Student: The target is a bacterial DhaL domain-containing protein: MQRDLSSIFNAVGEALRQNRDLFNQADPVNRNHGDHMVQVFELAARAADEKRDASVAEAMEYGAHLLDMQADNGSAQMYAHGLGQLARQLRRYDLTLDDLLLYVQGALSKDKDSGAGDLSVLNQPASGRPLEPGASSGDVLKALMNGLAGWGQIESGQVPTDNPLDMGALFEFGMAYIQAKQRGGSRIEILADAAASVSPLSKTPHRYLSGKLAIQALLTAMQGTSTGLLA

The starting nanobody is: QVQLVESGGGLVQAGGSLRLSCAASGFDSNVWRMEWYRQAPGKEREGVAAMSNSGHGTRYADSVKGRFTISRDNAKNTVYLQMNSLKPEDTAVYYCNVKAEDDGDDAVDYWGQGTQVTVSA

The predicted pose of the binder on its target:
């Protein structure tokens, strides 16, 4: 069984397609946001397929490049920035798709309350070493959180740093998580809401709405995807 | 208001080099891409080089790959086109273009006035 980033992005695209008209209607200016969101993940899936023999970081870098250079819409620009920052962090920690899948599947387990909740590991220096069982969840979490924070720097016009995460960013995510938990829902819904809330997606209501769904679909697809260890 | 001012054009002999500059003003943080286009007499305007504002890469027309380099100085809010090994076929008016987000989710193009590049045999 081939692990497949393209299949994950296609699943997100299908969820967006099922809600295309909702997102178009939420767009107060052009009424085409849903169309653009579908295009974003179709293009990301194509990029991942073309780079199926490359690292996940390289595939995401290529996806960011295609979105940034070939799609002339604001949603494509935002997600190019997000994918690019994530790819940078995955390369920095030498993470594979299996590393991400194992982390996400573990974080979404009902028996683990330590999903996004143990943020103390984010203050430790980057190890620069390959992920290992038991020790690797901190590096994956740090990569994800640094990717999110770096995305915020780029969207605000700042030059991204290698370690953009600070105590303010940790506090913002913690508060977003608590607020999302109060609204209820599954763990996937809570995590997607928290991530969207602290990302640049939250600055625009229709991008916040579509971003929550995209992250929910992403986490759902990753939860159900077989890892190389389980194949 | 957004303004783009190109400079650095001129007359040069084949094999020579020029560096074009495009000074940008009036932009906020919603700029997506900065590009160079050219239009030779009697021809359609064509893309030459592009650089994303996010840093996710560059793009070059096949006819200029290896000879032209696009770069940016964020401190001066200026994009450059270094043109080396110039050929008579590179003779054109060169335009700076910036793609930025409109009030919604679509692109708006801003164009400079153009600068003439003439490459003599």
């Amino acid at each position: 069984m081939q692990r497949d980033l393209s299949s994950i992005f296609n699943a997100v695209g299908e969820a967006l397609r099922q809600n295309r008209d909702l997102f178009n209607q939420a767009d107060p200016v052009n009424r085409n946001h849903g169309d653009h969101m579908v295009q974003v993940f179709e293009l990301a899936a194509r990029a991942a397929d073309e780079k199926r023999d490359a690292s996940v970081a390289e595939a995401m870098e290529y996806g960011a490049h295609l979105l940034d250079m070939q799609a002339d819409n604001g949603s494509a620009q935002m997600y190019a920035h997000g994918l690019g920052q994530l790819a940078r962090q995955l390369r920095r920690y030498d993470l594979t798709l299996d590393d991400l899948l194992l982390y996400v599947q573990g974080a979404l387990s009902k028996d683990k309350d330590s999903g996004a909740g143990d943020l103390s590991v984010l203050n430790q220096p980057a190890s620069g070493r390959p992920l290992e069982p038991g020790a690797s969840s901190g590096d994956v979490l740090k990569a994800l959180m640094n990717g999110l924070a770096g995305w915020g720097q780029i969207e605000s016009g700042q030059v991204p740093t290698d370690n953009p995460l600070d105590m303010g960013a940790l506090f913002e995510f913690g508060m977003a998580y608590i607020q999302a938990k109060q609204r209820g829902g599954s763990r996937i819904e809570i995590l997607a809401d928290a991530a969207a809330s602290v990302s640049p997606l939250s600055k625009t209501p229709h991008r916040y709405l579509s971003g929550k769904l995209a992250i929910q679909a992403l986490l759902t697809a990753m939860q159900g995807t077989s890892t190389g260890l389980l194949a | 208001q957004v303004q783009l001012v190109e400079s650095g054009g001129g007359l040069v002999q084949a094999g020579g080099s020029l560096r074009l500059s495009c000074a940008a003003s009036g932009f906020d943080s919603n700029v997506w891409r900065m590009e160079w286009y050219r239009q030779a007499p009697g021809k359609e305007r064509e893309g030459v080089a592009a650089m994303s504002n996010s840093g996710h890469g560059t793009r070059y027309a096949d006819s200029v790959k290896g000879r032209f380099t696009i770069s940016r100085d964020n401190a001066k809010n200026t994009v450059y086109l270094q043109m080396n090994s110039l050929k008579p076929e590179d003779t054109a008016v060169y335009y700076c273009n910036v793609k930025a987000e409109d009030d919604g989710d679509d692109a708006v193009d801003y164009w400079g006035q153009g600068t003439q590049v003439t490459v003599s045999a």

How does it sit?

Tutor: All structures and outcomes here are predictions, with no binding measurements behind them. Numbering is sequential along each chain. In CDR1, Trp32 and Arg33 gather around target Asp72, while CDR2's Ser52, Ser54 and His56 meet target Asp68. In CDR3, Asp105 and Asp106 reach target Arg207 and Asn32, respectively. This is our first reference, meaning the best design so far.

Student: What about the swaps Gly104Thr and Asp106Pro? Gly104 grazes target Val29, Asn30 and Arg207; Asp106 hydrogen-bonds to target Asn32.

Tutor: This candidate underperforms badly in silico, with no reliable placement. Both swaps may restrict the loop's shape.

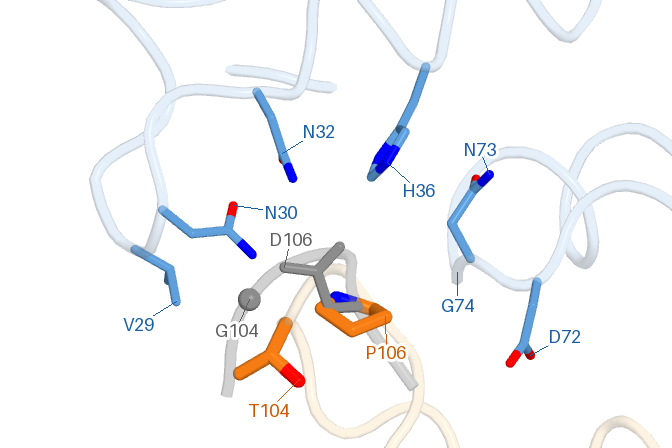
Gly104Thr and Asp106Pro near target Asn30 and Asn32, with old side chains gray, new ones orange and target residues blue. Only one of the repeated predictions is pictured each time, with dashes for its possible hydrogen bonds; a bond that most other predictions lack is treated as absent in the text.

Student: Asp105Trp with Ala107Arg? Asp105 bonds to target His36, Gly74, Ser75 and Arg207; Ala107 rests against target Asp72.

Tutor: The calculation favors this pair, which becomes the reference. Trp105 keeps the backbone bond to target Gly74 and lies against Ser75, Met78 and Arg207. Arg107 forms a salt bridge with target Asp72. Either the packing or the charge pairing could help.

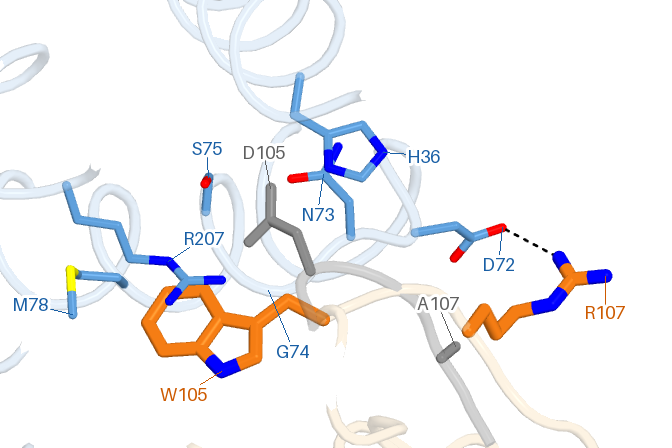
Asp105Trp and Ala107Arg near target Asp72, Gly74 and Arg207.

Student: From those contacts, what about Trp105Phe with Asp106Asn? Asp106 now hydrogen-bonds to target Asn30, Asn32 and His36.

Tutor: It is far inferior by the score, and its position is uncertain. The smaller ring or lost charge may be responsible.

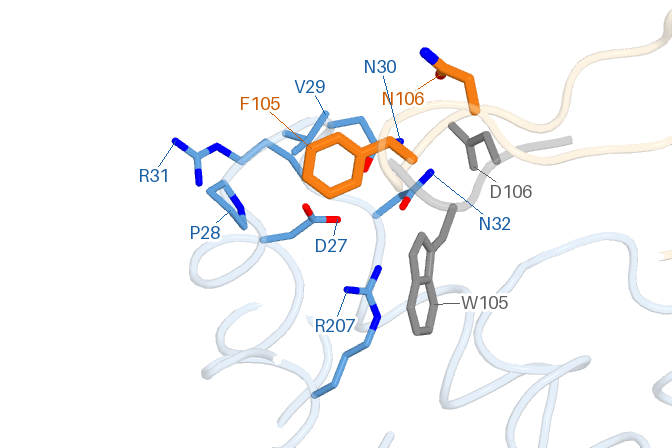
Trp105Phe and Asp106Asn, overlaid on the earlier pose, near target Asn32 and Arg207.

Student: And Asp106Phe with Arg107Ser, changing that same network and the bridge to target Asp72?

Tutor: They are predicted to weaken binding greatly. No dependable pose emerges, perhaps because two charged anchors disappear together.

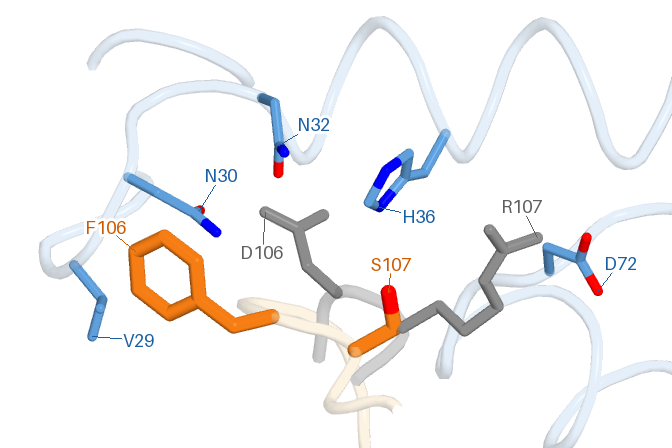
Asp106Phe and Arg107Ser, overlaid on the earlier pose, near target Asn32 and Asp72.

Student: Ser54Arg with Trp105Glu? Ser54 contacts target Asp68 and His81, while Trp105 lies against target Arg207.

Tutor: This outperforms the reference in silico and replaces it. Arg54 reaches across target His81 and Ile154. Glu105 retains the backbone bond to target Gly74, hydrogen-bonds to His206 and salt-bridges Arg207. Longer reach and complementary charge are both plausible contributors.

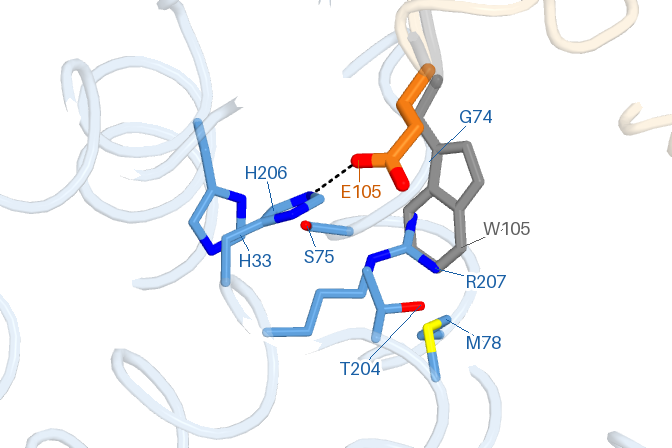
Trp105Glu near target Gly74, His206 and Arg207.

Student: Ser52Gly with Asp103Lys? Ser52 hydrogen-bonds to target Asp68; Asp103 skims target Val29.

Tutor: The calculation strongly disfavors them. Gly52 loses that bond, although Glu105 gains others. The missing hydroxyl or reversed charge may outweigh those gains.

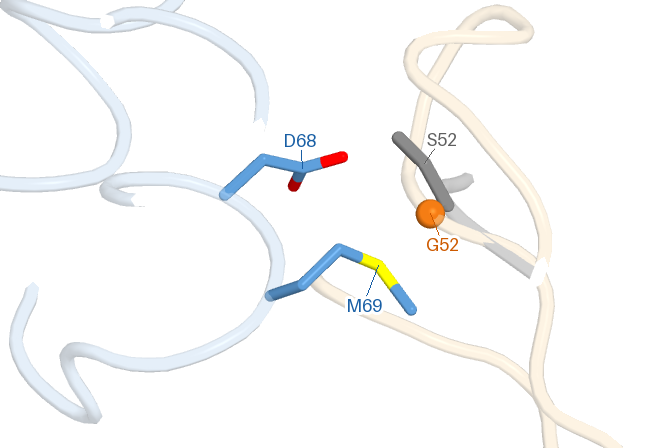
Ser52Gly near target Asp68 and Met69.

Student: Ala50Ile with Arg107Trp? Ala50 brushes target Met69, and Arg107 pairs with target Asp72.

Tutor: This candidate underperforms heavily in silico and cannot be placed reliably. Tryptophan cannot make the salt bridge, and isoleucine might crowd its neighbors.

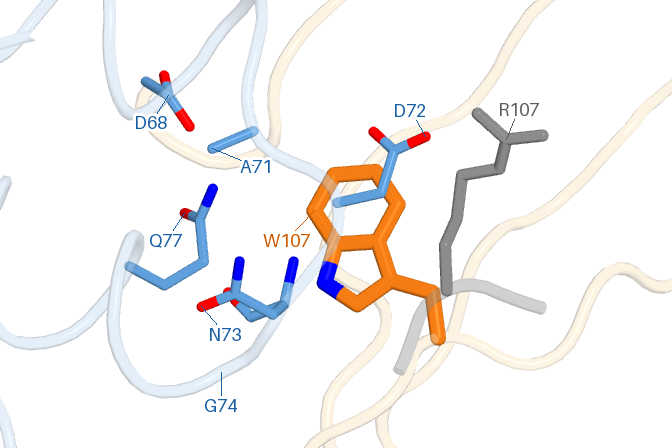
Arg107Trp near target Asp72.

Student: Lys99Leu with Gly104Leu? Lys99 has no steady partner now; Gly104's backbone bonds to target Asn30.

Tutor: Predicted binding weakens sharply, with no trustworthy pose. The loop may lack room for leucine at 104, though losing the lysine could also matter.

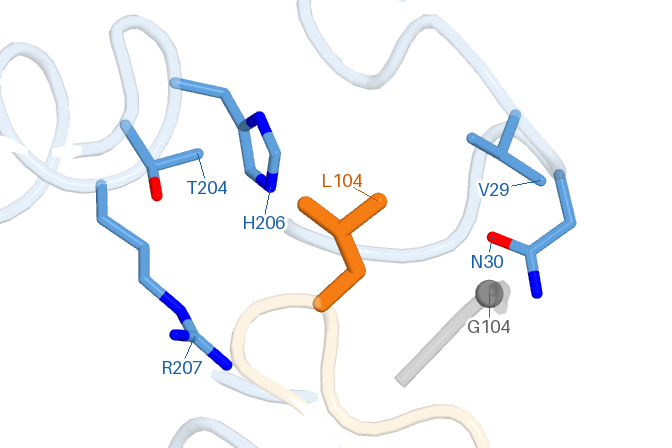
Gly104Leu, overlaid on the earlier pose, near target Val29 and Asn30.

Student: Suppose Gly104Leu comes with Arg54Gln, where Arg54 touches target His81 and Ile154?

Tutor: That is far inferior by the score. Gln54 keeps only target His81. Glu105 loses its bond to target Gly74, and Asp106 those to target Asn32 and His36, suggesting that leucine disturbs the loop.

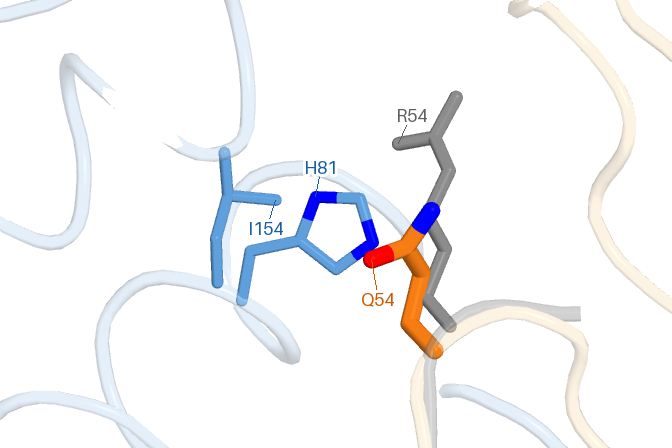
Arg54Gln near target His81 and Ile154.

Student: Ser52Val with Glu101His? Ser52 bonds to target Asp68, and Glu101 salt-bridges target Arg207.

Tutor: The pair is strongly disfavored by the calculation, and its placement is unresolved. Removing both hydroxyl and acid probably sacrifices those interactions.

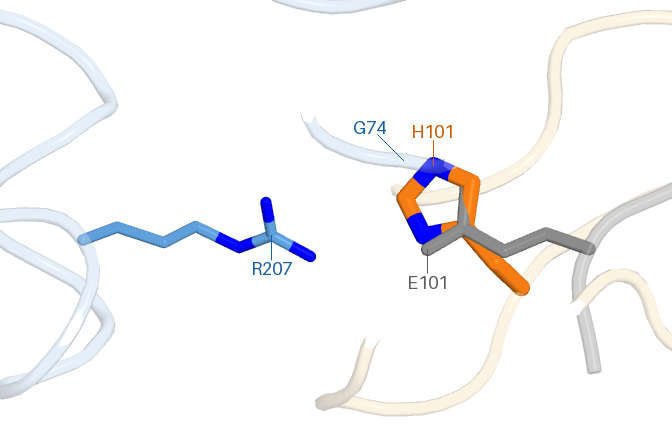
Glu101His near target Gly74 and Arg207.

Student: Arg54Ser with Asp106Glu? Arg54 spans target His81 and Ile154; Asp106 holds target Asn30, Asn32 and His36.

Tutor: It underperforms in silico. The nanobody shifts, Ser54 meets target Ala80, and Glu106 misses target His36. Side-chain length may matter at both sites.

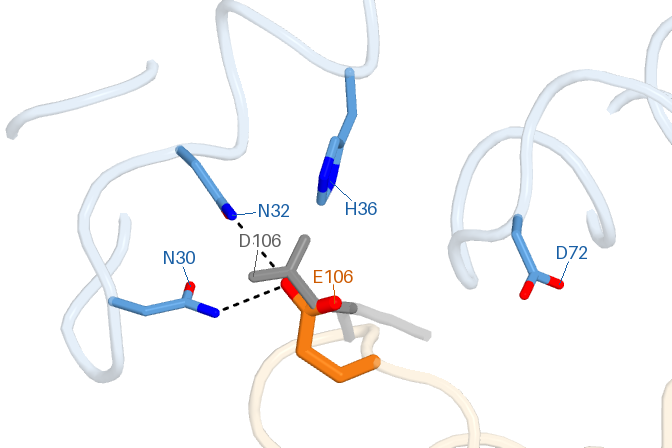
Asp106Glu near target Asn30, Asn32 and His36.

Student: What if Asp106Glu accompanies Ala50Asp, at the light contact with target Met69?

Tutor: That is inferior by the score. Asp50 still only brushes the target, but the pose moves, Glu106 approaches target Asp27, and binder His56 loses contacts. Repulsion and displacement may offset Glu106's new bonds, including a bridge to target Arg207.

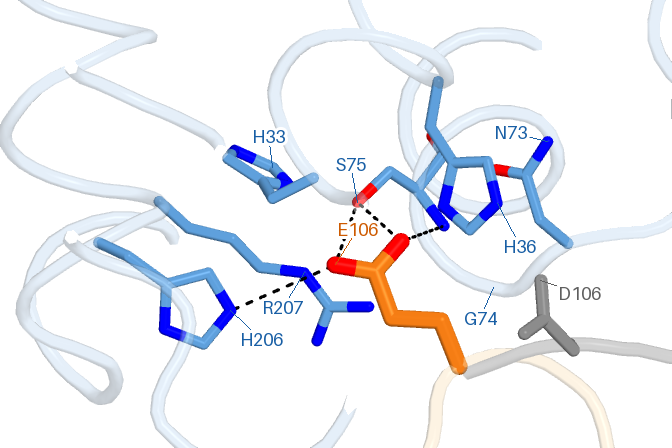
Asp106Glu near target His36, Ser75 and Arg207.

Student: Glu105Asp with Asp106Arg? Glu105 engages target Gly74, His206 and Arg207, beside Asp106's hydrogen bonds.

Tutor: These swaps are predicted to weaken binding. Asp105 keeps only the salt bridge, and Arg106 merely leans on target Val29. The lost hydrogen bonds are a likely cause.

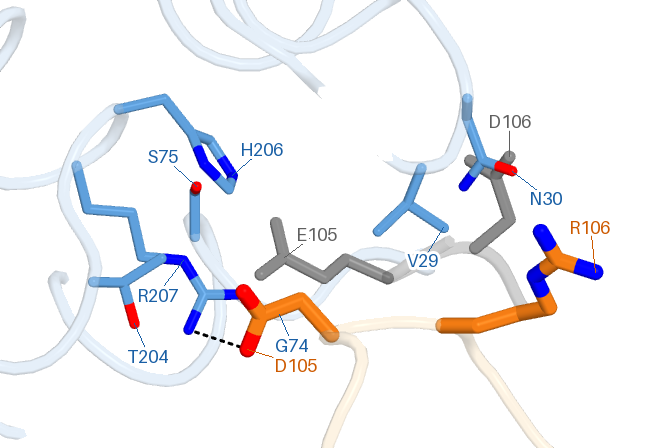
Glu105Asp and Asp106Arg near target Val29 and Arg207.

Student: Asp103Tyr with Gly104Lys? Asp103 grazes target Val29; Gly104 bonds to target Asn30.

Tutor: They underperform by a wide margin in silico. Tyr103 finds no steady partner, Lys104 rests on target Val29, and Glu105 and Asp106 lose hydrogen bonds. Again, replacing glycine seems to unsettle its neighbors.

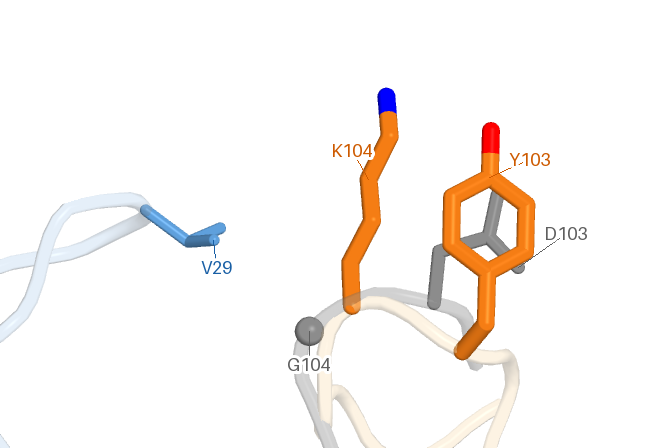
Gly104Lys and Asp103Tyr near target Val29, with the old binder overlaid on the new pose.

Student: Asn30Asp with Glu105Asp? The binder's own Asn30 has no steady contact, whereas Glu105 reaches target His206 and Arg207.

Tutor: The calculation disfavors this candidate. Asp30 stays unengaged. Asp105 bonds to target His36, Gly74, Ser75 and Arg207 but misses His206, and Asp106 loses target His36. The neighboring acids may compete for that histidine.

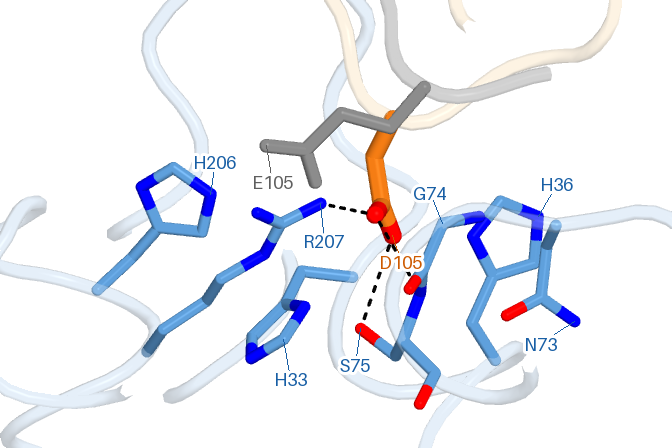
Glu105Asp near target His36, His206 and Arg207.

Student: Gly104Glu with Glu105Trp, at the residues bonding to target Asn30, Gly74, His206 and Arg207?

Tutor: It is greatly inferior by the score. Glu104 skims target Val29, Trp105 only lies against target Arg207, and Asp106 loses bonds. Tryptophan was tolerated earlier, so suspicion falls on replacing glycine, without proof.

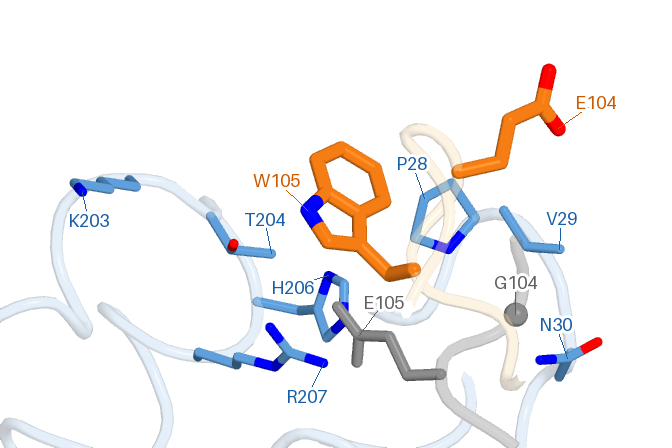
Glu105Trp and Gly104Glu near target Val29 and Arg207.

Student: Met51Leu with Val108Thr? Met51 scarcely meets target Met69, and Val108 has no steady partner.

Tutor: This candidate is superior by the score and becomes the reference. Neither position gains contacts, though Glu105 now also nestles against target His206. The contacts don't clearly explain the gain.

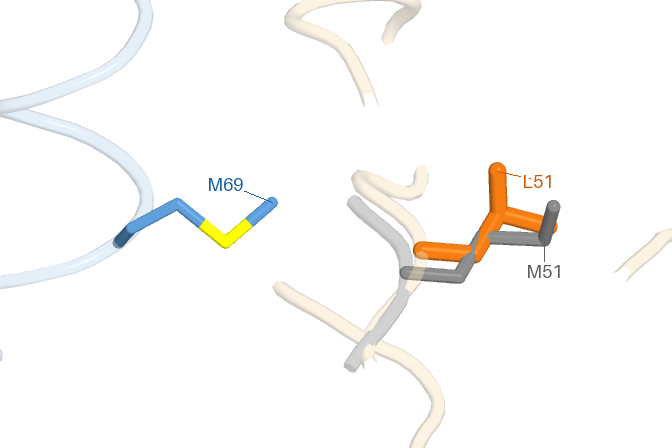
Met51Leu near target Met69.

Student: Which design is best overall?

Tutor: That one, which far outperforms the start in silico and has a confidently predicted interface. It carries Met51Leu, Ser54Arg, Asp105Glu, Ala107Arg and Val108Thr: QVQLVESGGGLVQAGGSLRLSCAASGFDSNVWRMEWYRQAPGKEREGVAALSNRGHGTRYADSVKGRFTISRDNAKNTVYLQMNSLKPEDTAVYYCNVKAEDDGEDRTDYWGQGTQVTVSA

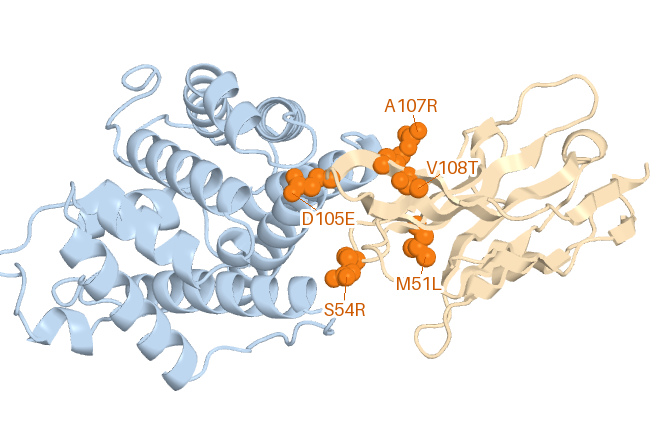
The final complex, target pale blue and binder pale orange, with side chains that differ from the start as orange spheres.

Student: So what does this target want from a binder?

Tutor: The swaps came in pairs, so individual preferences are inferences. The predictions favor Ser52's hydroxyl for target Asp68, a long Arg54 over target His81 and Ile154, and a positive Arg107 beside target Asp72. They favor the acids Glu101 and Glu105 facing target Arg207, and the short Asp106 for target Asn30, Asn32 and His36. Binder Trp32, Arg33, His56 and Arg59 also carry the interface, but were never varied. The changes to avoid are removing those polar anchors and, especially, replacing Gly104 or Asp106: every candidate that altered either was disfavored, even with glutamate preserving the charge at 106.